Biochemist: We start with a nanobody against ribosomal protein S8 from Chloropicon.

Target: MNTFSNFYSRVQNAQRLGDPLVSMPWTHKTWRLAIALKRLKYIEDFEISSKSEKSKGNFKKDFPKILLHLIPGGFSYLKQVSKPSRRVYRKAKDIKIHERPYGSFIVSTNLGLLSCQEAKTMNLGGEVLCEVY

Starting nanobody: EVQLVESGGGLVQPGGSLTLSCAASGFSLRGYDIAWYRQAPGKKRELVAGIHYLGDTFYMDSVKGRFTISRDNAKNSVYLQMNSLRAEDTAVYYCATDPDGNIYDFDDDNILWGQGTLVTVSS

Co-folded model of the target and the binder:
């Protein structure tokens, strides 16, 4: 059984169902995205734990977990853009401001994960990871 | 060419202190998160603490209140201040980062690891 799942699918499903919390394995990637989503105010907060108290009954796989605290209505859409089968890069000049006032694309730059608005302002291009609104 | 190099490990008495350094070369840490891990003899490698590229930190419960992580982007380095050391803190300590930044899968297959520095806490 796969104990890991797609970050975007798990978070969007939890938000769509109105769940206030979503848990997944801690990795450098889930951590980077959680921080970006919190900084951009799409989620309330996150916590990192060395043990899963909610997975009582199977203690063989005691991996670090990340728990996201979702905001009701904080976003309605979160979807992967760049995929292994089709990577999406944009130069700074080609980055466009998102159509929706509170929407963004999250761009991976050499200064970290930035909103498309931030990346354009800083004249930085990069890989377009996901869309959130 | 890109690498992380840990230093500052050694032998220390219980209750003592050490500062570990993690220096990056071949790339700038400015846009990268750094996490510290440790591996005690006969045990799996475990997460200890991390620092975000914007400066936010987290600590696992076993070290919270005793360890402090910090970064100095001008020196391209991250530091782990370890206070009130205990015998159970004895381990090889590693710093690590994900240099790719891609989020295609959520496994940490592409992690850049340092060589490790040994910390021994013994009376």
């Amino acid at each position: 059984m796969n104990t890991f799942s797609n970050f975007y699918s798990r978070v969007q499903n939890a938000q769509r169902l109105g769940d206030p919390l979503v848990s997944m394995p801690w990795t450098h990637k889930t951590w980077r995205l959680a921080i970006a989503l919190k900084r951009l105010k799409y989620i309330e907060d996150f916590e990192i734990s060395s043990k899963s108290e909610k997975s009582k009954g199977n203690f063989k796989k005691d991996f670090p977990k990340i728990l996201l605290h979702l905001i009701p209505g904080g976003f309605s859409y979160l979807k992967q853009v760049s995929k292994p089968s089709r990577r999406v890069y944009r130069k700074a000049k080609d980055i466009k401001i998102h159509e929706r006032p509170y929407g963004s694309f999250i761009v991976s730059t050499n200064l970290g994960l930035l909103s498309c608005q931030e990346a354009k302002t800083m004249n930085l291009g990069g890989e377009v990871l996901c869309e959130v609104y | 060419e890109v690498q992380l190099v840990e230093s500052g490990g050694g032998l220390v008495q219980p209750g003592g202190s050490l500062t570990l350094s993690c220096a990056a070369s071949g790339f700038s840490l400015r846009g990268y998160d750094i996490a510290w891990y440790r591996q005690a003899p006969g045990k799996k490698r475990e997460l200890v603490a991390g620092i975000h590229y914007l400066g936010d930190t987290f600590y696992m419960d076993s070290v919270k209140g005793r360890f402090t992580i910090s970064r100095d982007n001008a020196k391209n380095s991250v530091y782990l201040q370890m206070n009130s050391l205990r015998a159970e803190d004895t381990a090889v300590y590693y710093c690590a980062t994900d240099p790719d930044g891609n989020i295609y899968d959520f496994d940490d297959d592409n992690i850049l690891w340092g060589q490790g520095t040994l910390v021994t806490v013994s009376s």

How does it sit?

Structural biologist: With each chain numbered sequentially, not by an antibody scheme, the binder's D33 in CDR1 and D98 in CDR3 form salt bridges with target R32 and K29, respectively. In CDR2, F58 rests against target W26, W31 and I48. All structures and binding effects here are predictions, so experiments might show something different.

Biochemist: Is I103L/D108E an improvement or a regression in binding?

Structural biologist: Neither; it is predicted to perform on par. In CDR3, leucine keeps isoleucine's contacts with target K29 and L129 and adds L33, while position 108 loses its hold on target T27. These effects may cancel. The starting design remains the parent sequence.

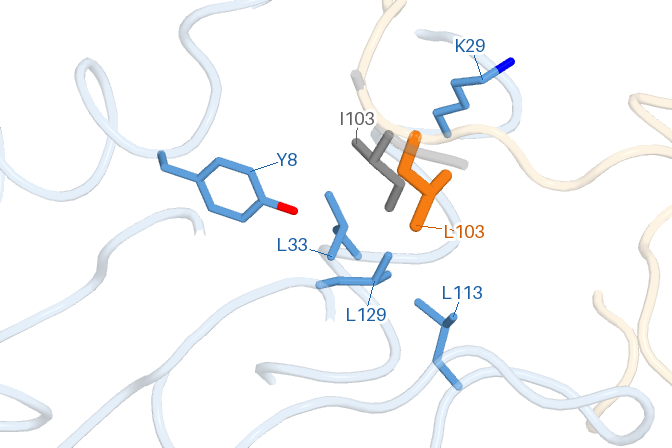
I103L near target K29, L33 and L129, with the old side chain gray, the new one orange and target residues blue. Dashes in these pictures mark polar contacts in a single prediction; the description keeps to bonds found in a majority of the models.

Biochemist: Does G101E/I103L make the binder stickier?

Structural biologist: Yes, stickier in the prediction. Leucine again reaches target L33, and CDR3 position 101, which only grazed target S108, makes a backbone hydrogen bond to it. The previous mutant points toward G101E as the cause, unless D108E masked a benefit from leucine. Both mutations enter the parent sequence.

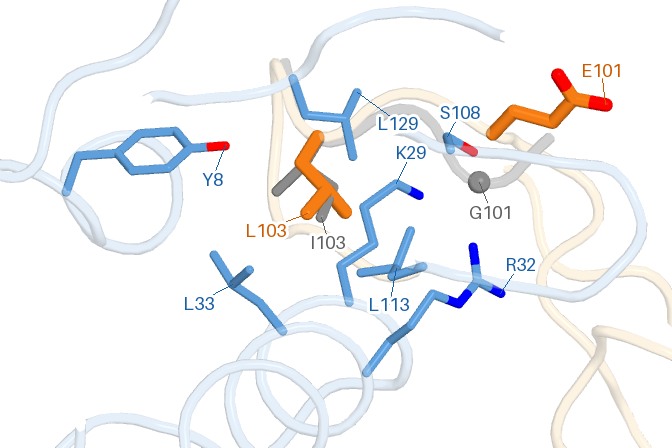
G101E/I103L with target K29, L33, S108 and L129.

Biochemist: Does D33N/L103V leave binding unchanged?

Structural biologist: Yes, computed binding is about the same, and the parent sequence stays. Asparagine still lies against target W31 but loses the R32 salt bridge and H28 hydrogen bond, and the shorter valine misses target L33. The charge at binder position 33 seems dispensable.

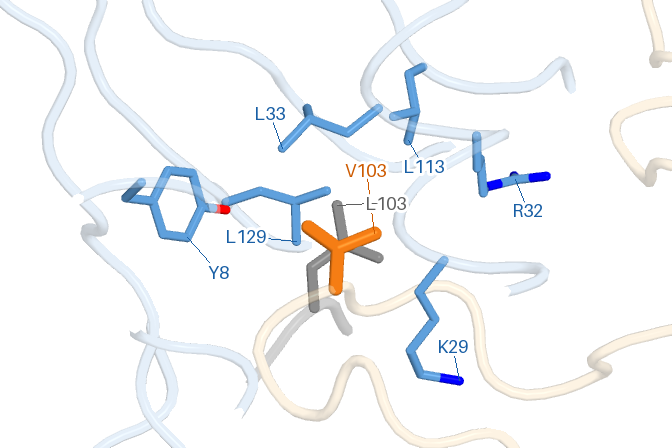
L103V with target K29, L33 and L129.

Biochemist: Is the interaction likely to be reinforced by Y53D/F106I?

Structural biologist: No, it is predicted to be badly undermined. Y53 in CDR2 covers target G112 and hydrogen-bonds to the L113 backbone, while F106 in CDR3 nestles among target F4, F7, Y8 and L33. Both smaller replacements only skim the surface, so either lost ring could be responsible.

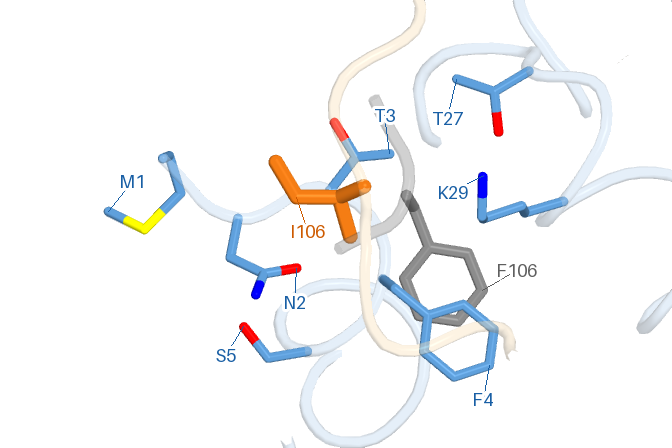
F106I with target F4, T27 and K29.

Biochemist: How does D33H/D98E compare with the parent sequence in affinity?

Structural biologist: Its predicted affinity falls short. Histidine keeps the hydrogen bond to target H28 but loses the R32 salt bridge. Glutamate keeps the bridge to target K29 but loses a backbone hydrogen bond to R32. The mutant carrying D33N tolerates both losses, so added bulk may be the trouble.

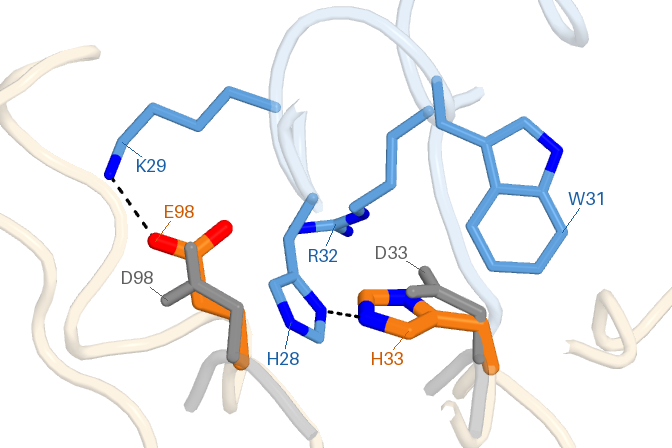
D33H/D98E with target H28, K29, W31 and R32.

Biochemist: Would F58Y/D100N tighten or loosen the grip?

Structural biologist: Loosen it greatly, by prediction, and no reliable bound arrangement emerges. Tyrosine adds a hydroxyl where phenylalanine meets the target's hydrophobic W26, W31 and I48. Asparagine removes a CDR3 charge that pairs with target K29. Either could be costly.

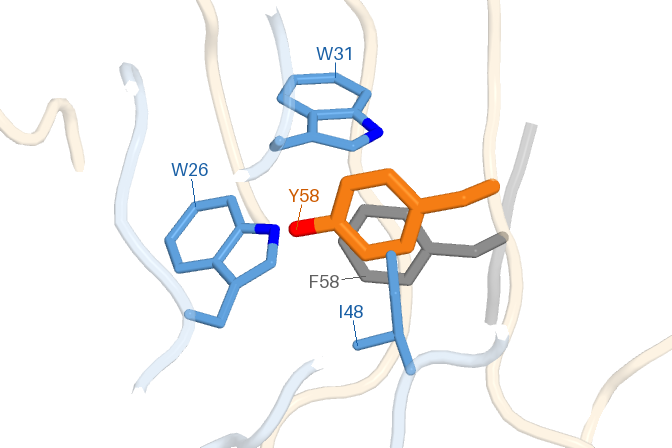
F58Y with target W26, W31 and I48.

Biochemist: For binding, is G50A/D98S an improvement or a regression?

Structural biologist: A large predicted regression, with no dependable placement on the target. In the parent sequence, G50 in CDR2 just brushes target W31, perhaps leaving no room for a methyl group. Serine also cannot replace the salt bridge from D98 to target K29.

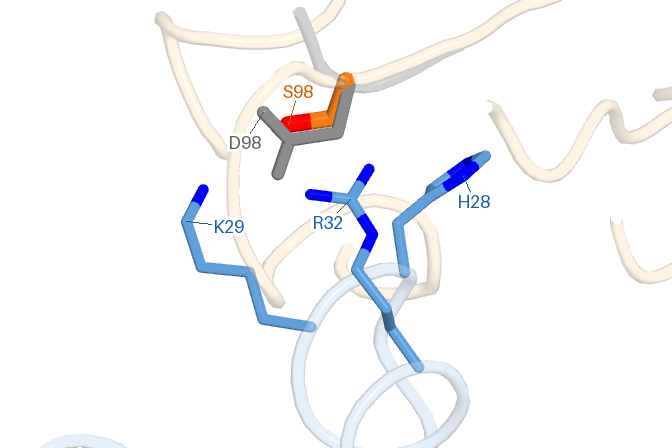
D98S laid onto the parent sequence's pose, with target H28, K29 and R32.

Biochemist: Does Y104T/D107S make it stickier?

Structural biologist: No, it is modelled as about equally sticky, so the parent sequence stays. In CDR3, threonine still touches target K83 and P84 but gives up tyrosine's hydrogen bonds to R87 and E127. Position 107, hardly engaged before, gains a backbone hydrogen bond to target K29, which may compensate.

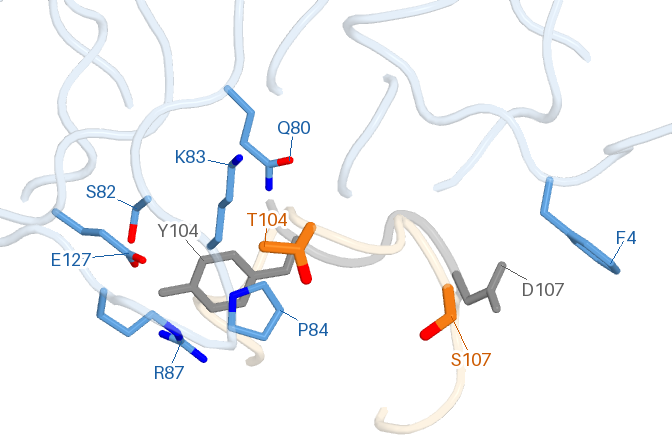
Y104T/D107S with target K83, P84, R87 and E127.

Biochemist: Does G50M/Y104N leave binding unchanged?

Structural biologist: No, predicted binding drops sharply, and how this mutant sits is uncertain. Since the previous mutant manages without the tyrosine, I suspect methionine crowding target W31, though asparagine may contribute.

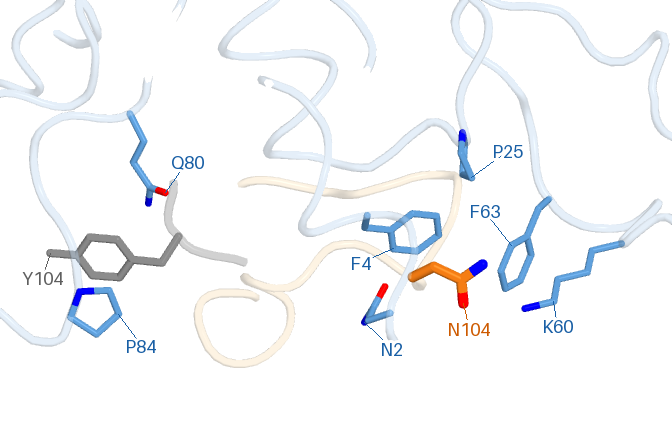
Y104N laid onto the parent sequence's pose, with target F4, Q80 and P84.

Biochemist: Is G31R/I111Y likely to reinforce the interaction?

Structural biologist: Yes, strong reinforcement is expected. In CDR1, glycine scarcely meets the target's N110, L111 and G112 loop. Arginine lies along it and hydrogen-bonds to target S108 and the T109 backbone, apparently outweighing the nearby like charge of target R32. In CDR3, tyrosine contacts target H28 as isoleucine did, and T97 gains a hydrogen bond to target R32. The credit cannot be divided, and both mutations join the parent sequence.

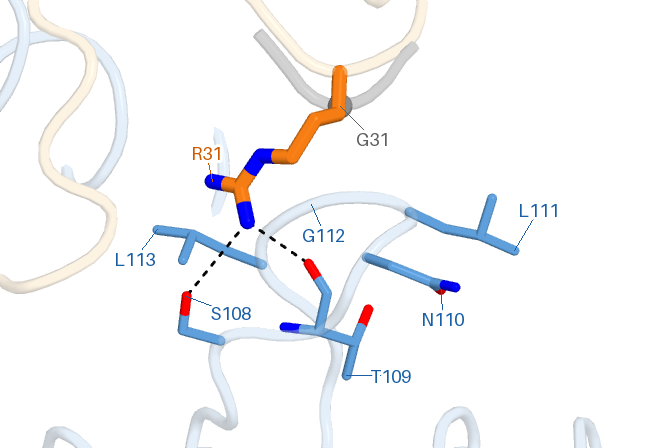
G31R with target S108, T109, N110, L111 and G112.

Biochemist: How does the affinity of D33P/Y104S compare with that parent sequence?

Structural biologist: It is computed to fall far short. Proline stays against target W31 and R32 but loses the salt bridge and the H28 hydrogen bond. Serine gains a backbone hydrogen bond to target Q80 but forfeits tyrosine's bonds to F4, S82, R87 and E127. Earlier mutants tolerate similar losses separately, so their combination or proline's rigid backbone may matter.

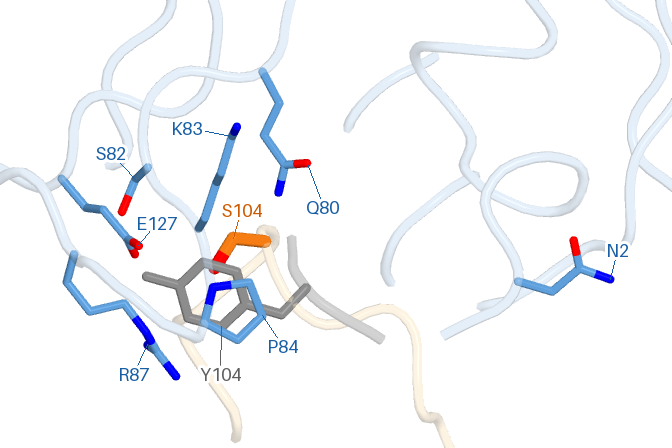
Y104S with target Q80, S82, K83, R87 and E127.

Biochemist: Would H52L/F58T tighten or loosen the grip?

Structural biologist: The modelled grip is much looser, with no trustworthy pose to inspect. In the parent sequence, both CDR2 rings lean on target W31, with histidine also reaching target I35. Leucine and threonine probably cover that surface less well.

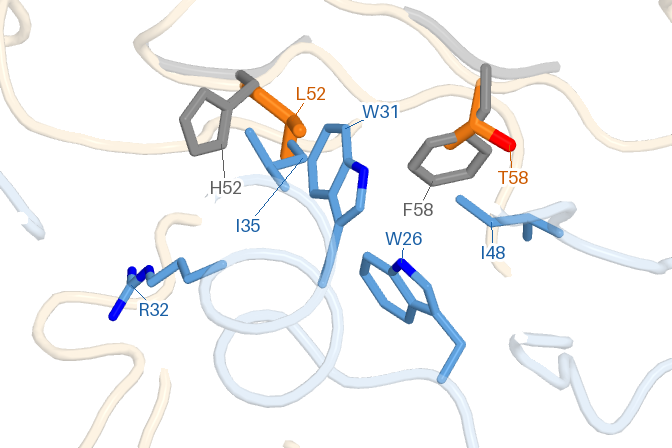
H52L/F58T laid onto the parent sequence's pose, with target W26, W31, I35 and I48.

Biochemist: Is R31N/E101L an improvement or a regression?

Structural biologist: A regression in predicted binding. Asparagine hydrogen-bonds to the backbone of target T109, N110 and G112, but loses arginine's bond to S108. Leucine preserves position 101's backbone bond to target S108. Elsewhere, binder D33 and Y37 lose hydrogen bonds to target H28. With gains and losses mixed, the contacts give no clear cause.

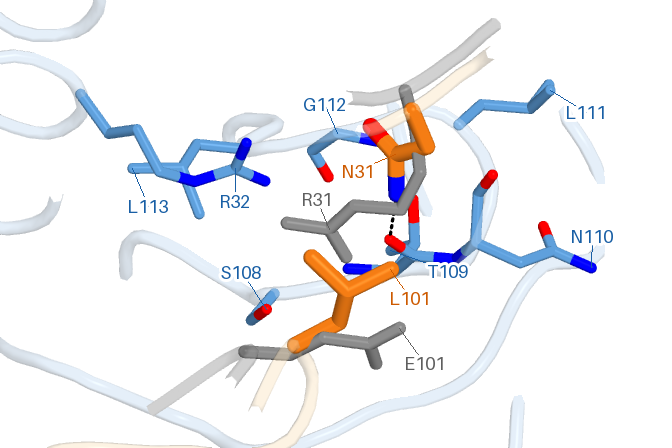
R31N/E101L with target S108, T109, N110 and G112.

Biochemist: Does G50I/F58L make the binder stickier?

Structural biologist: No, it is expected to be far less sticky, and it finds no convincing fit. Isoleucine adds branched bulk beside target W31, while leucine removes the ring that meets target W26, W31 and I48. Crowding and lost packing are both plausible.

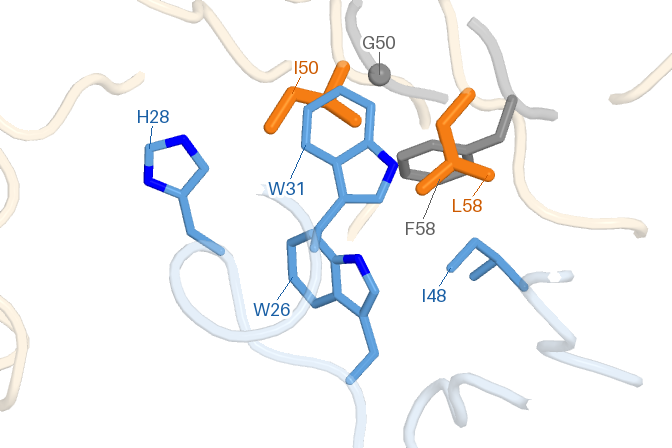
G50I/F58L with target W26, H28, W31 and I48.

Biochemist: Does D33Y/G50L leave binding unchanged?

Structural biologist: No, computed binding falls steeply, leaving the pose unresolved. Both small residues of the parent sequence sit by target W31, and the aspartate also bonds to target H28 and R32. Larger ones may keep that helix from seating.

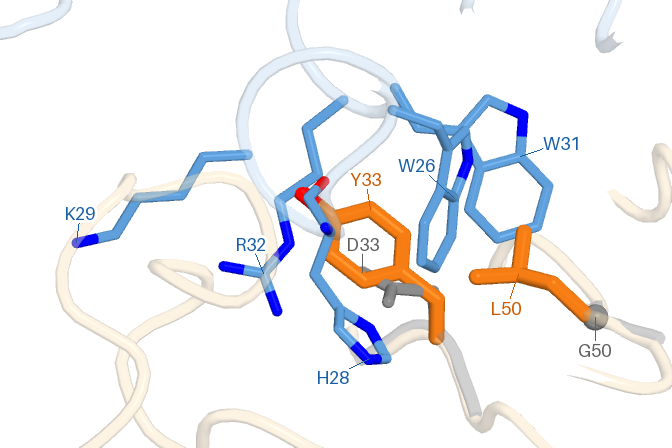
D33Y/G50L laid onto the parent sequence's pose, with target H28, W31 and R32.

Biochemist: Which design comes out best overall?

Structural biologist: The one carrying G31R/G101E/I103L/I111Y. It is predicted to bind far better than the start, with a confidently modelled interface.

Its sequence: EVQLVESGGGLVQPGGSLTLSCAASGFSLRRYDIAWYRQAPGKKRELVAGIHYLGDTFYMDSVKGRFTISRDNAKNSVYLQMNSLRAEDTAVYYCATDPDENLYDFDDDNYLWGQGTLVTVSS

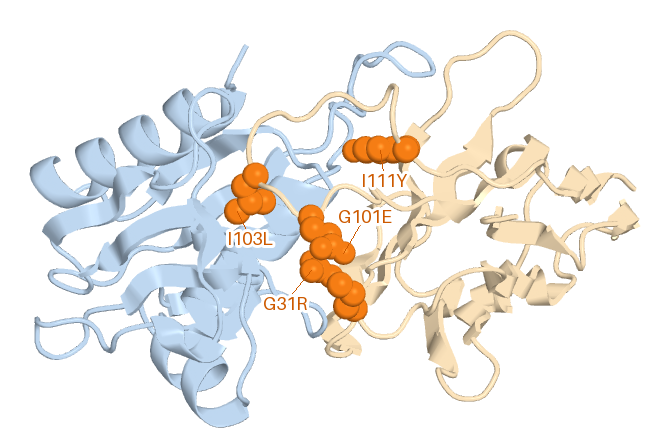
The whole final complex, target pale blue and binder pale orange, with side chains that differ from the start as orange spheres.

Biochemist: What does this target want from a binder?

Structural biologist: Because the mutations come in pairs, preferences at single positions are inferences. The predictions favor a long hydrogen-bond donor, binder R31, along target S108 to G112, together with binder Y111 against target H28. They also favor binder E101, whose backbone meets target S108, paired with an aliphatic residue at 103 near target L33 and L129.

Around the target's H28 to I35 helix, they favor keeping the binder's acidic D98 and D100, a compact aspartate or asparagine at 33, glycine at 50, and the rings of H52 and F58. The binder's aromatic Y53 and F106 also look worth keeping, while positions 107 and 108 seem more forgiving, as does 104 in one pairing. The predictions argue against any side chain at binder position 50, bulk or proline at 33, replacing F58, and neutralizing the acids that face target K29.